Minibinder designs against the Aquifex aeolicus 5'-3' exonuclease domain

Target, the 5'-3' exonuclease domain: VEPQKIPDYLALVGDKVDNVPGIEGVGPKTAINILKKYGSVENILKNWEKFQREFPRAKKEDLELSYKLVKLYTDLDIELSEEDLKIKRPD

Starting binder, 80 residues: GFSRREIVRALRRALDFVRRLRRREGRPFFNINFRLRFNGRDVYFFARARRRDYRIWIMDDDRVLEYTADEIDRLERLLR

Structure prediction before any mutation:
């Protein structure tokens, strides 16, 4: 199973605490629908003209910056399971 | 998707994991993208730790839900 795109979601919605601007007018529900349609922020950027027709006030540089910031602040982009950390789970 | 009780249990495990990782790493601020196996399924999380402020995002089907540590504690008490 591919890792889910929570960082991409945050790049779209924004995160005021980490100064991630997001895209104007894109909230949680809209971000999920965008990701269902495009799959990832990378695909949105590759198809920017199509995306901007749907979201005319969107600025490509805002999404680029938001994605860069989310990635920069992800100190440990690790797919860890409890087994990877040698943690005993309760049943 | 997960039941409400399952989501709350998953959030508790995620929060405990993040707290243990924070102690191991020794850094006051970090973000982490991770998954945990829960009830035979992978559950995906993003966590933000800032001093004593923890926030956990969980992916459940096509929804991203967001909880603070205090909210997780309160939900557990309600589902006791």
């Amino acid at each position: 199973v591919e890792p889910q795109k929570i960082p991409d979601y945050l790049a779209l919605v924004g995160d005021k605490v980490d100064n991630v601007p997001g895209i104007e007018g894109v909230g949680p529900k809209t971000a999920i629908n965008i990701l269902k349609k495009y799959g990832s922020v990378e695909n949105i950027l590759k198809n920017w003209e199509k995306f901007q027709r749907e979201f005319p006030r969107a600025k490509k540089e805002d999404l680029e910056l938001s994605y860069k910031l989310v990635k920069l602040y992800t100190d440990l982009d690790i797919e860890l399971s409890e087994e990877d950390l040698k943690i005993k789970r309760p049943d | 998707g997960f039941s409400r009780r399952e989501i709350v249990r998953a959030l508790r495990r995620a929060l405990d994991f993040v707290r243990r990782l924070r102690r191991r790493e020794g850094r006051p601020f970090f973000n982490i993208n991770f998954r945990l196996r829960f009830n035979g399924r992978d559950v995906y999380f993003f966590a933000r730790a800032r001093r004593r402020d923890y926030r956990i995002w969980i992916m459940d089907d096509d929804r991203v839900l967001e909880y603070t540590a205090d909210e997780i504690d309160r939900l557990e008490r309600l589902l006791r």

The site included a hydrophobic helical patch around target I6, P7, Y9 and L10, an acidic loop carrying D15 and D18, and an extended stretch running onward from Y73. The starting binder laid strands 2 to 4 over the patch and reached the acidic loop from strand 2. Its strand 1 paired with the extended stretch, with helix 1 alongside. All structures and binding outcomes here were computed, not measured. Each design was made from the incumbent, the best design up to that point.

Design 1. The swaps were E25→L + Y44→A + F45→M + M59→W. Binder E25 had no steady contact, Y44 rested on target P3, F45 grazed target I6, and M59 lay against it. Bearing these swaps, the binder was predicted to bind more strongly, and it became the incumbent. W59, on strand 3, spread across target Q4, K5, I6, Y9, I32 and L35. A44 met target Q4, while L25 and M45 made only glancing contact. The broad indole ring was a plausible source of the gain, though this design did not isolate it.

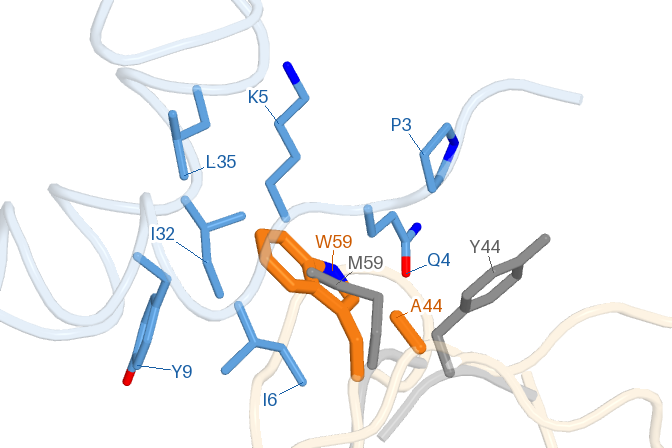
M59→W and Y44→A, with old side chains in gray, new ones in orange, and target residues including P3, Q4, I6, Y9 and I32 in blue. In every panel, a dashed line is a polar contact in that particular model; only those that persist from model to model count as bonds in the text.

Design 2. W59→T replaced the tryptophan covering target Q4, K5, I6, Y9, I32 and L35. Against the target, it made for a far worse predicted binder and was dropped. No reliable bound arrangement emerged, so there were no new contacts to inspect. A small, polar threonine presumably left much of this surface uncovered.

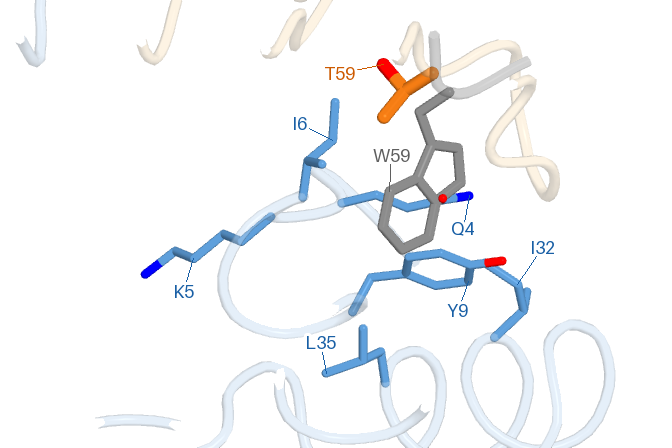
W59→T with target Q4, K5, I6, Y9, I32 and L35.

Design 3. D42→M changed a strand 2 residue with no lasting target contact. The computed outcome for engagement was essentially no change, and the incumbent stayed. M42 leaned on target E79 and binder R9 paired with target E82, but hydrophobic contacts with target L76 and L80 were lost. The gains and losses may have cancelled.

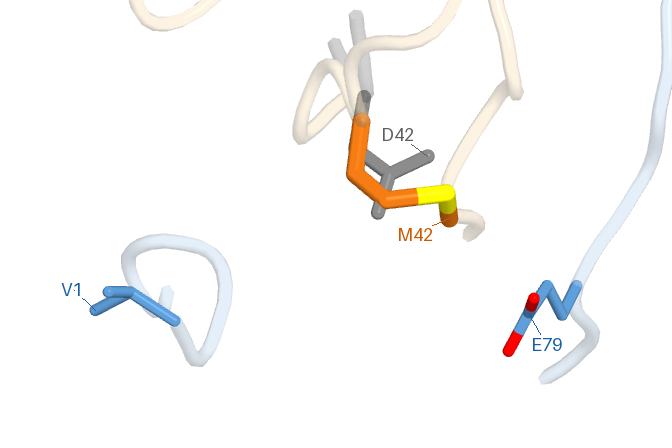
D42→M with target V1 and E79.

Design 4. The swaps were L21→V + L36→I + R48→K. Binder L21 had rested on target L76, and L36 on target L80 and E82. R48 had formed a salt bridge with target D15 and touched V17. The swaps were predicted to leave binding slightly tighter and were carried forward. K48 bridged both target D15 and D18, I36 met target L85, and V21 only brushed target L76. Fuller charge pairing with the acidic loop may have helped, but no single swap could be credited.

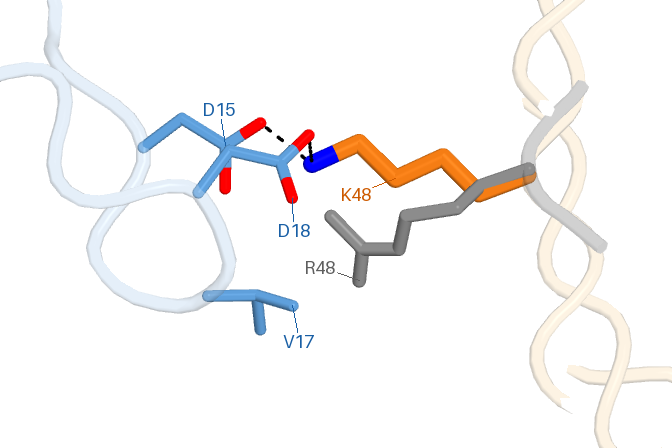
R48→K with target D15, V17 and D18.

Design 5. W59→M restored the starting residue where tryptophan lay against target K5, I6, Y9, I32 and L35. With methionine back, the binder was predicted to bind less strongly, so W59 stayed. M59 reached only target Q4 and I6. A thin, flexible chain apparently could not span the patch as the ring did, which supported a role for W59 in the first design's gain.

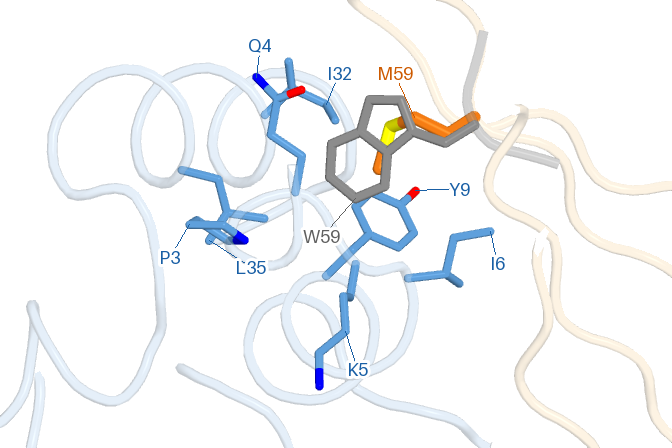
W59→M with target residues including Q4, I6, Y9, I32 and L35.

Design 6. F46→Y added a hydroxyl to the strand 2 ring seated on target I6, P7 and L10. It made for a better predicted binder, which became the incumbent. Y46 kept those contacts and formed a hydrogen bond to target T74. The likely benefit was a polar bond at the rim of the patch, gained without giving up hydrophobic packing.

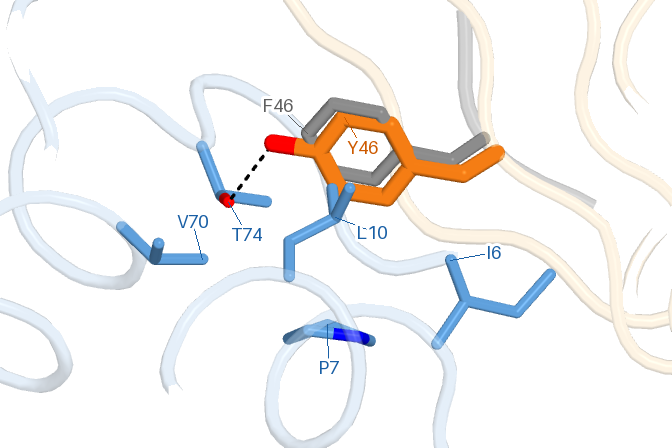
F46→Y with target I6, P7, L10, V70 and T74.

Design 7. N31→Y changed a strand 1 asparagine that hydrogen-bonded to target D18 and the Y73 backbone, while its own backbone paired with target D75 and L76. The modelled outcome was a loss, and N31 stayed. Y31 kept the pairing and a bond to target D18, and lay against D18 and Y73, but the bond to the Y73 backbone disappeared. A compact amide may have suited the edge of the target backbone better than a bulky ring.

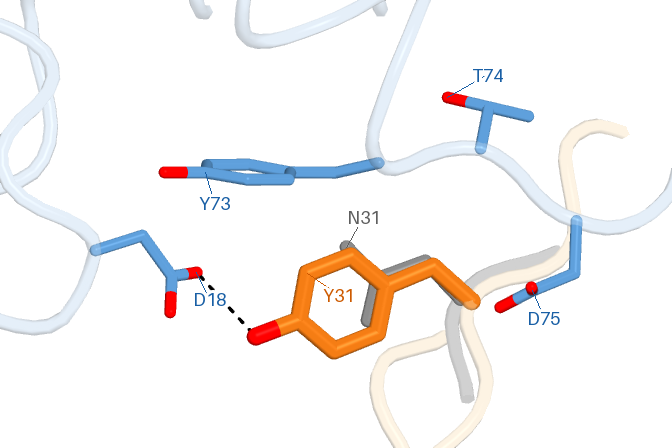
N31→Y with target D18, Y73, T74 and D75.

Design 8. The swaps were R20→E + V21→L + N33→D. Binder R20 had skimmed target L85 and I87, and V21 target L76. N33 had touched target P7, hydrogen-bonded to D77 and paired with the target backbone. The set was expected to leave binding less tight and was dropped. E20 made no steady contact, L21 settled on target L76, and D33 kept the pairing but placed a negative charge beside target D77. Trading a hydrogen bond for repulsion was a plausible cause, though it was not tested alone.

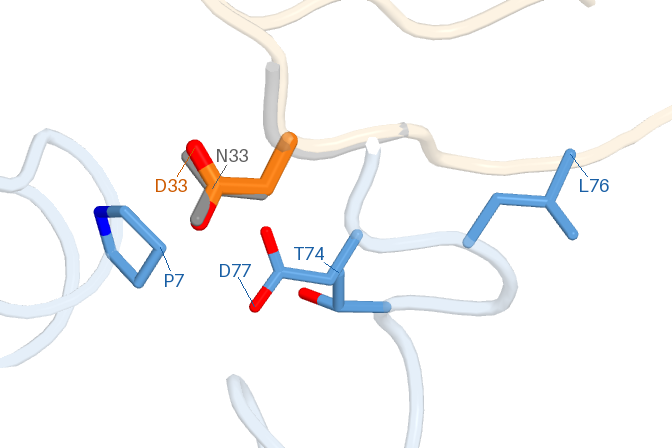
N33→D with target P7, T74, L76 and D77.

Design 9. R35→E reversed the charge of a strand 1 residue whose backbone paired with target I78 and L80. Bearing this swap, the binder was predicted to bind more strongly, and it became the incumbent. The pose shifted: E35 now paired with the backbone of target K86 and formed a salt bridge with K88. On helix 1, R13 gained a salt bridge with target D84, and R20 with target E82. The acid seemed to favor pairing with a different, lysine-bearing segment of the target, so that one swap rearranged contacts well beyond its own position.

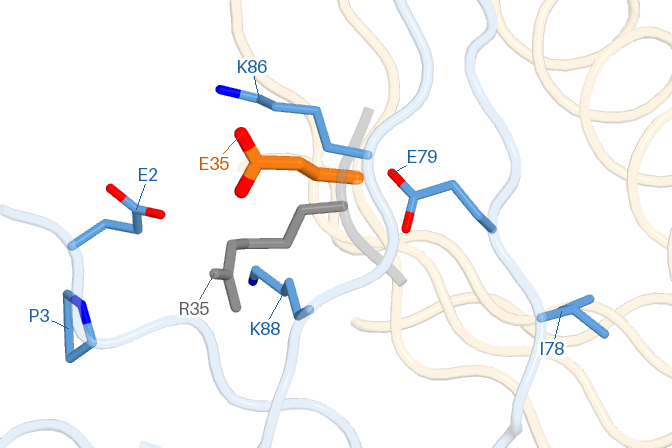
R35→E with target residues including I78, E79, K86 and K88.

Design 10. W59→M was made in the shifted pose, where tryptophan touched target Q4, K5, I6 and I32. It made for a worse predicted binder and was not kept. M59 held target Q4 and I6 but missed K5 and I32, and binder D62 came near the like-charged target E2. Reduced coverage was again the likely cost.

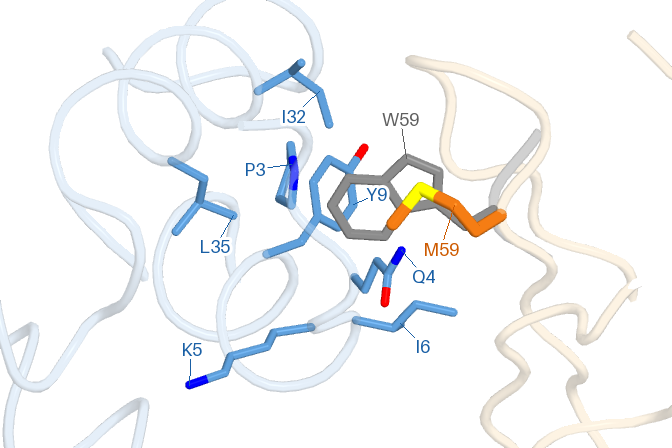
W59→M with target residues including Q4, K5, I6 and I32.

Design 11. L25→F enlarged a helix 1 side chain resting on target I78. The computed outcome for engagement was a loss, and L25 stayed. F25 still rested on target I78, while binder F30 gained contact with target L76 and binder F17 left target E82. These contacts did not clearly explain the result.

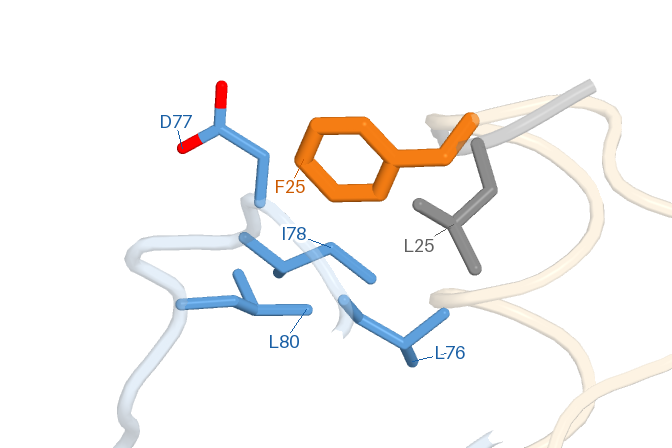
L25→F with target L76, D77, I78 and L80.

Design 12. N31→L replaced an amide that now hydrogen-bonded to the backbone of target V70 and L72 and lay against Y73 and T74. The swap was predicted to leave binding less tight, and the incumbent stood. L31 touched target L72 and bonded to T74 through its own backbone, but the side-chain bonds were gone. Leucine is close to asparagine in size, so this result and the tyrosine one together suggested that the amide's bonds to the target backbone mattered.

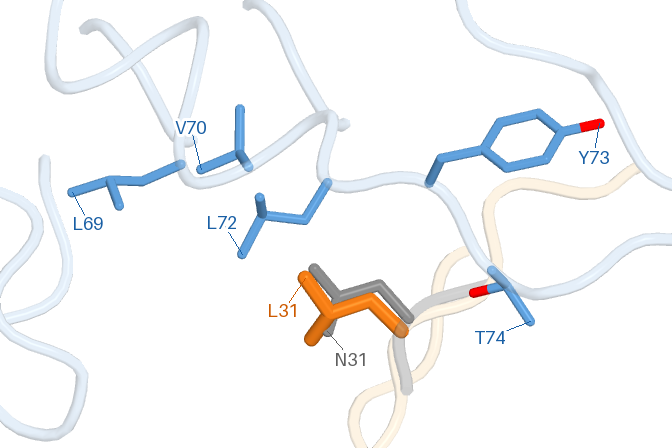
N31→L with target L69, V70, L72, Y73 and T74.

Design 13. W57→M changed the strand 3 tryptophan lying on target I6 and L10. With this swap, the binder was predicted to bind less strongly, so W57 stayed. M57 reached only target I6, the pose shifted, and binder F17 lost contact with target E82 and L85. The large ring probably helped seat the sheet on the hydrophobic patch.

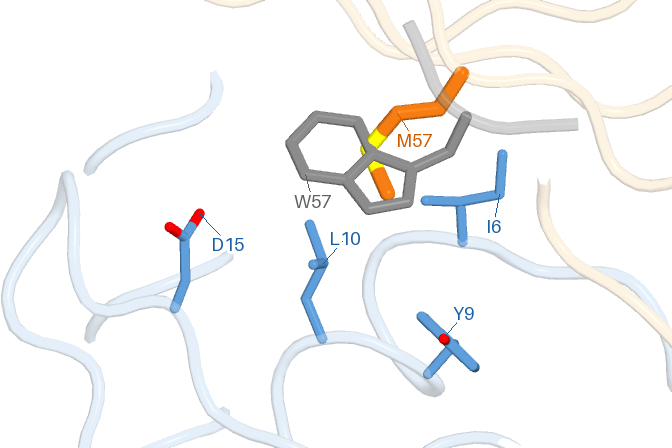
W57→M with target I6, Y9, L10 and D15.

Design 14. D53→N neutralized a strand 3 residue that had no steady contact with the target. It made for a slightly better predicted binder and was carried forward. N53 also stayed clear of the target, although binder A44 gained contact with target Q4. Less negative charge might have suited the acidic parts of the site, but the contacts gave no direct explanation.

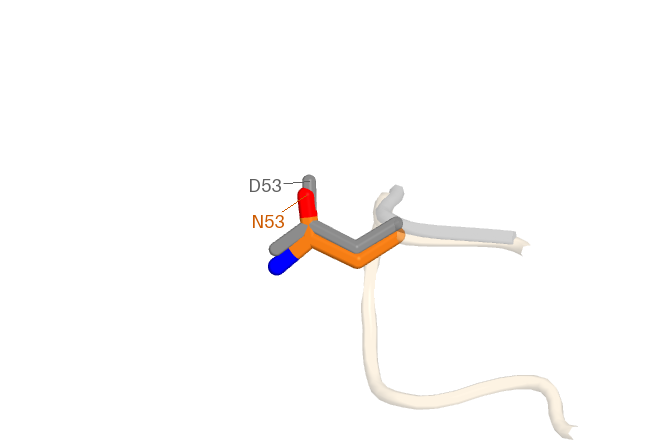
D53→N, with no target residue near enough to be drawn.

Design 15. The swaps were R13→L + R20→E + N33→D + W59→M. Binder R13 and R20 had formed salt bridges with target D84 and E82, respectively. N33 had touched target P7 and paired with K88, and W59 had covered target Q4, K5, I6 and I32. The predicted outcome was a large loss, and the set was dropped. In a shifted pose, L13 met target I87, E20 had no lasting partner, D33 kept only target P7, and M59 only target Q4 and I6. Losses of charge pairing, strand pairing and coverage probably added up, in unknown shares.

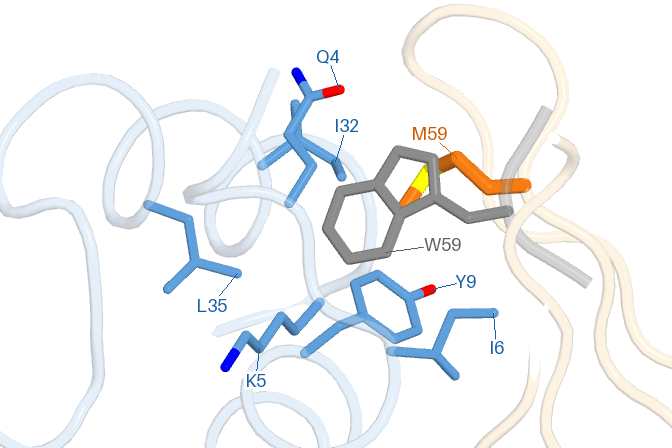
W59→M with target Q4, K5, I6, Y9, I32 and L35.

Design 16. W57→Y put a different aromatic ring where tryptophan contacted target I6 and L10. It was predicted to leave binding far less tight, and W57 stayed. Y57 touched the same residues, but binder N31 lost its bonds to the backbone of target V70 and L72. As with methionine, a smaller side chain may have seated the sheet differently, though the local contacts did not explain so large a loss.

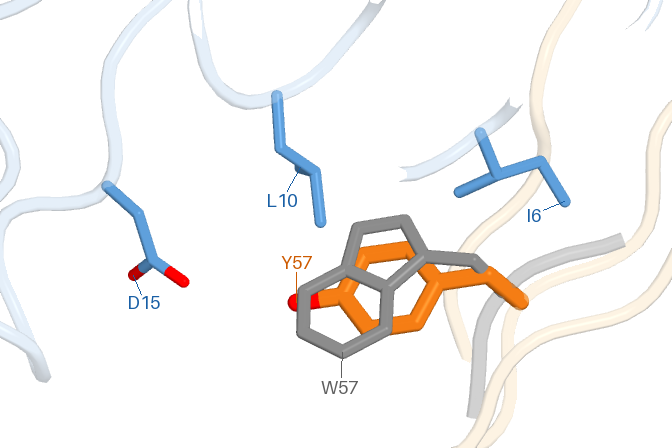
W57→Y with target I6, L10 and D15.

Design 17. W59→M was made on the incumbent carrying N53, with tryptophan still on target Q4, K5, I6 and I32. By prediction, the resulting binder probably bound less strongly, and it was not kept. M59 touched only target I6, and binder N31 exchanged its bonds to target V70 and L72 for one to L69. Although less certain, the result fitted the idea that methionine covered too little.

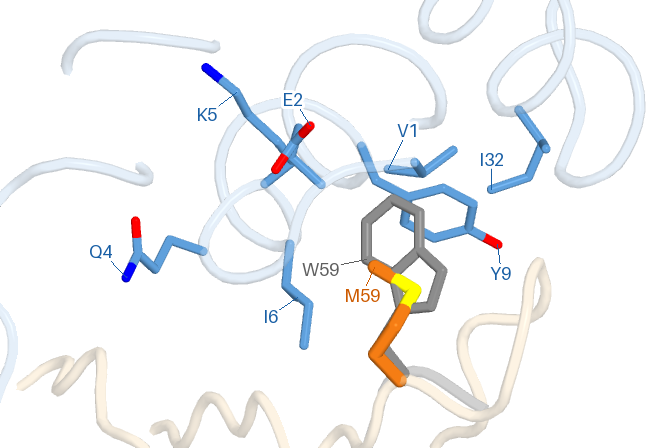
W59→M with target residues including Q4, K5, I6, Y9 and I32.

Design 18. The swaps were R13→K + L25→V + E35→D. Binder R13 had bridged to target D84, L25 had rested on target L76 and I78, and E35 had paired with target K86 and touched K88. The swaps made for an essentially unchanged predicted binder, and the incumbent stayed. K13 kept the salt bridge, V25 kept target I78, and D35 kept the pairing while forming a salt bridge with target K88. Preserving each position's charge or aliphatic character appeared sufficient in this combination.

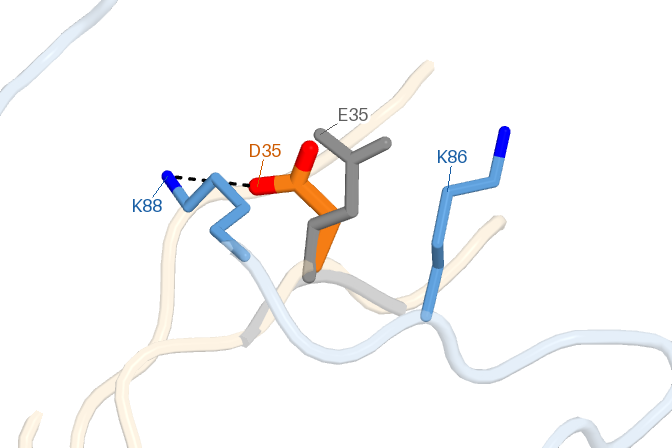
E35→D with target K86 and K88.

Design 19. The swaps were I32→V + W57→Y + R80→Q. Binder I32 had touched target L76 and I87, W57 had lain on target I6 and L10, and R80 had no steady contact. The computed outcome was a loss, and the incumbent stood. V32 and Y57 kept the same partners, and Q80 remained free. The earlier result for W57→Y alone made it the likeliest cause, but these contacts did not reveal why.

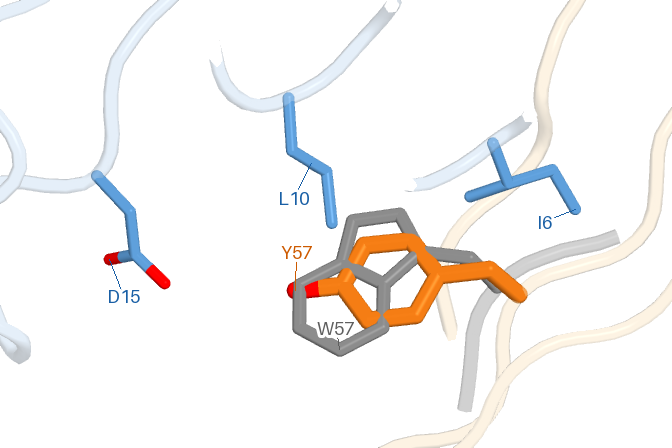
W57→Y with target I6, L10 and D15.

The best overall was design 14, which carried L21→V + E25→L + R35→E + L36→I + Y44→A + F45→M + F46→Y + R48→K + D53→N + M59→W. It was predicted to bind far better than the starting binder, with a confidently modelled interface.

Final binder: GFSRREIVRALRRALDFVRRVRRRLGRPFFNINFEIRFNGRDVAMYAKARRRNYRIWIWDDDRVLEYTADEIDRLERLLR

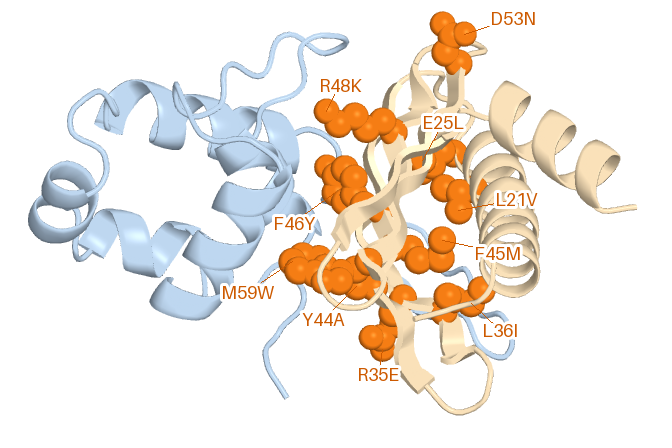
The whole final complex, with the target in pale blue, the binder in pale orange, and side chains that differ from the start as orange spheres.

The predictions favored large aromatic side chains over the target's hydrophobic patch: binder W59 across target Q4, K5, I6 and I32, and binder W57 on target I6 and L10. Binder Y46 covered target I6, P7 and L10 and added a hydrogen bond, to the target V70 backbone in the final pose. Beside the patch, binder K48, R50 and R55 supplied positive charge to target D15 and D18.

Along strand 1, the predictions favored asparagine at binder position 31 to bond with the target backbone, and an acid at position 35 near target K88. Hydrophobic binder residues at 17, 21, 25, 32, 34 and 36 covered target L76, I78, L80, L85 and I87, flanked by basic residues at binder 13 and 20 facing target D84 and E82.

The predictions disfavored smaller replacements for either tryptophan, tyrosine or leucine at binder position 31, and phenylalanine at 25. Acids at binder 20 and 33 also appeared only in designs predicted to be weaker, though neither was tried alone.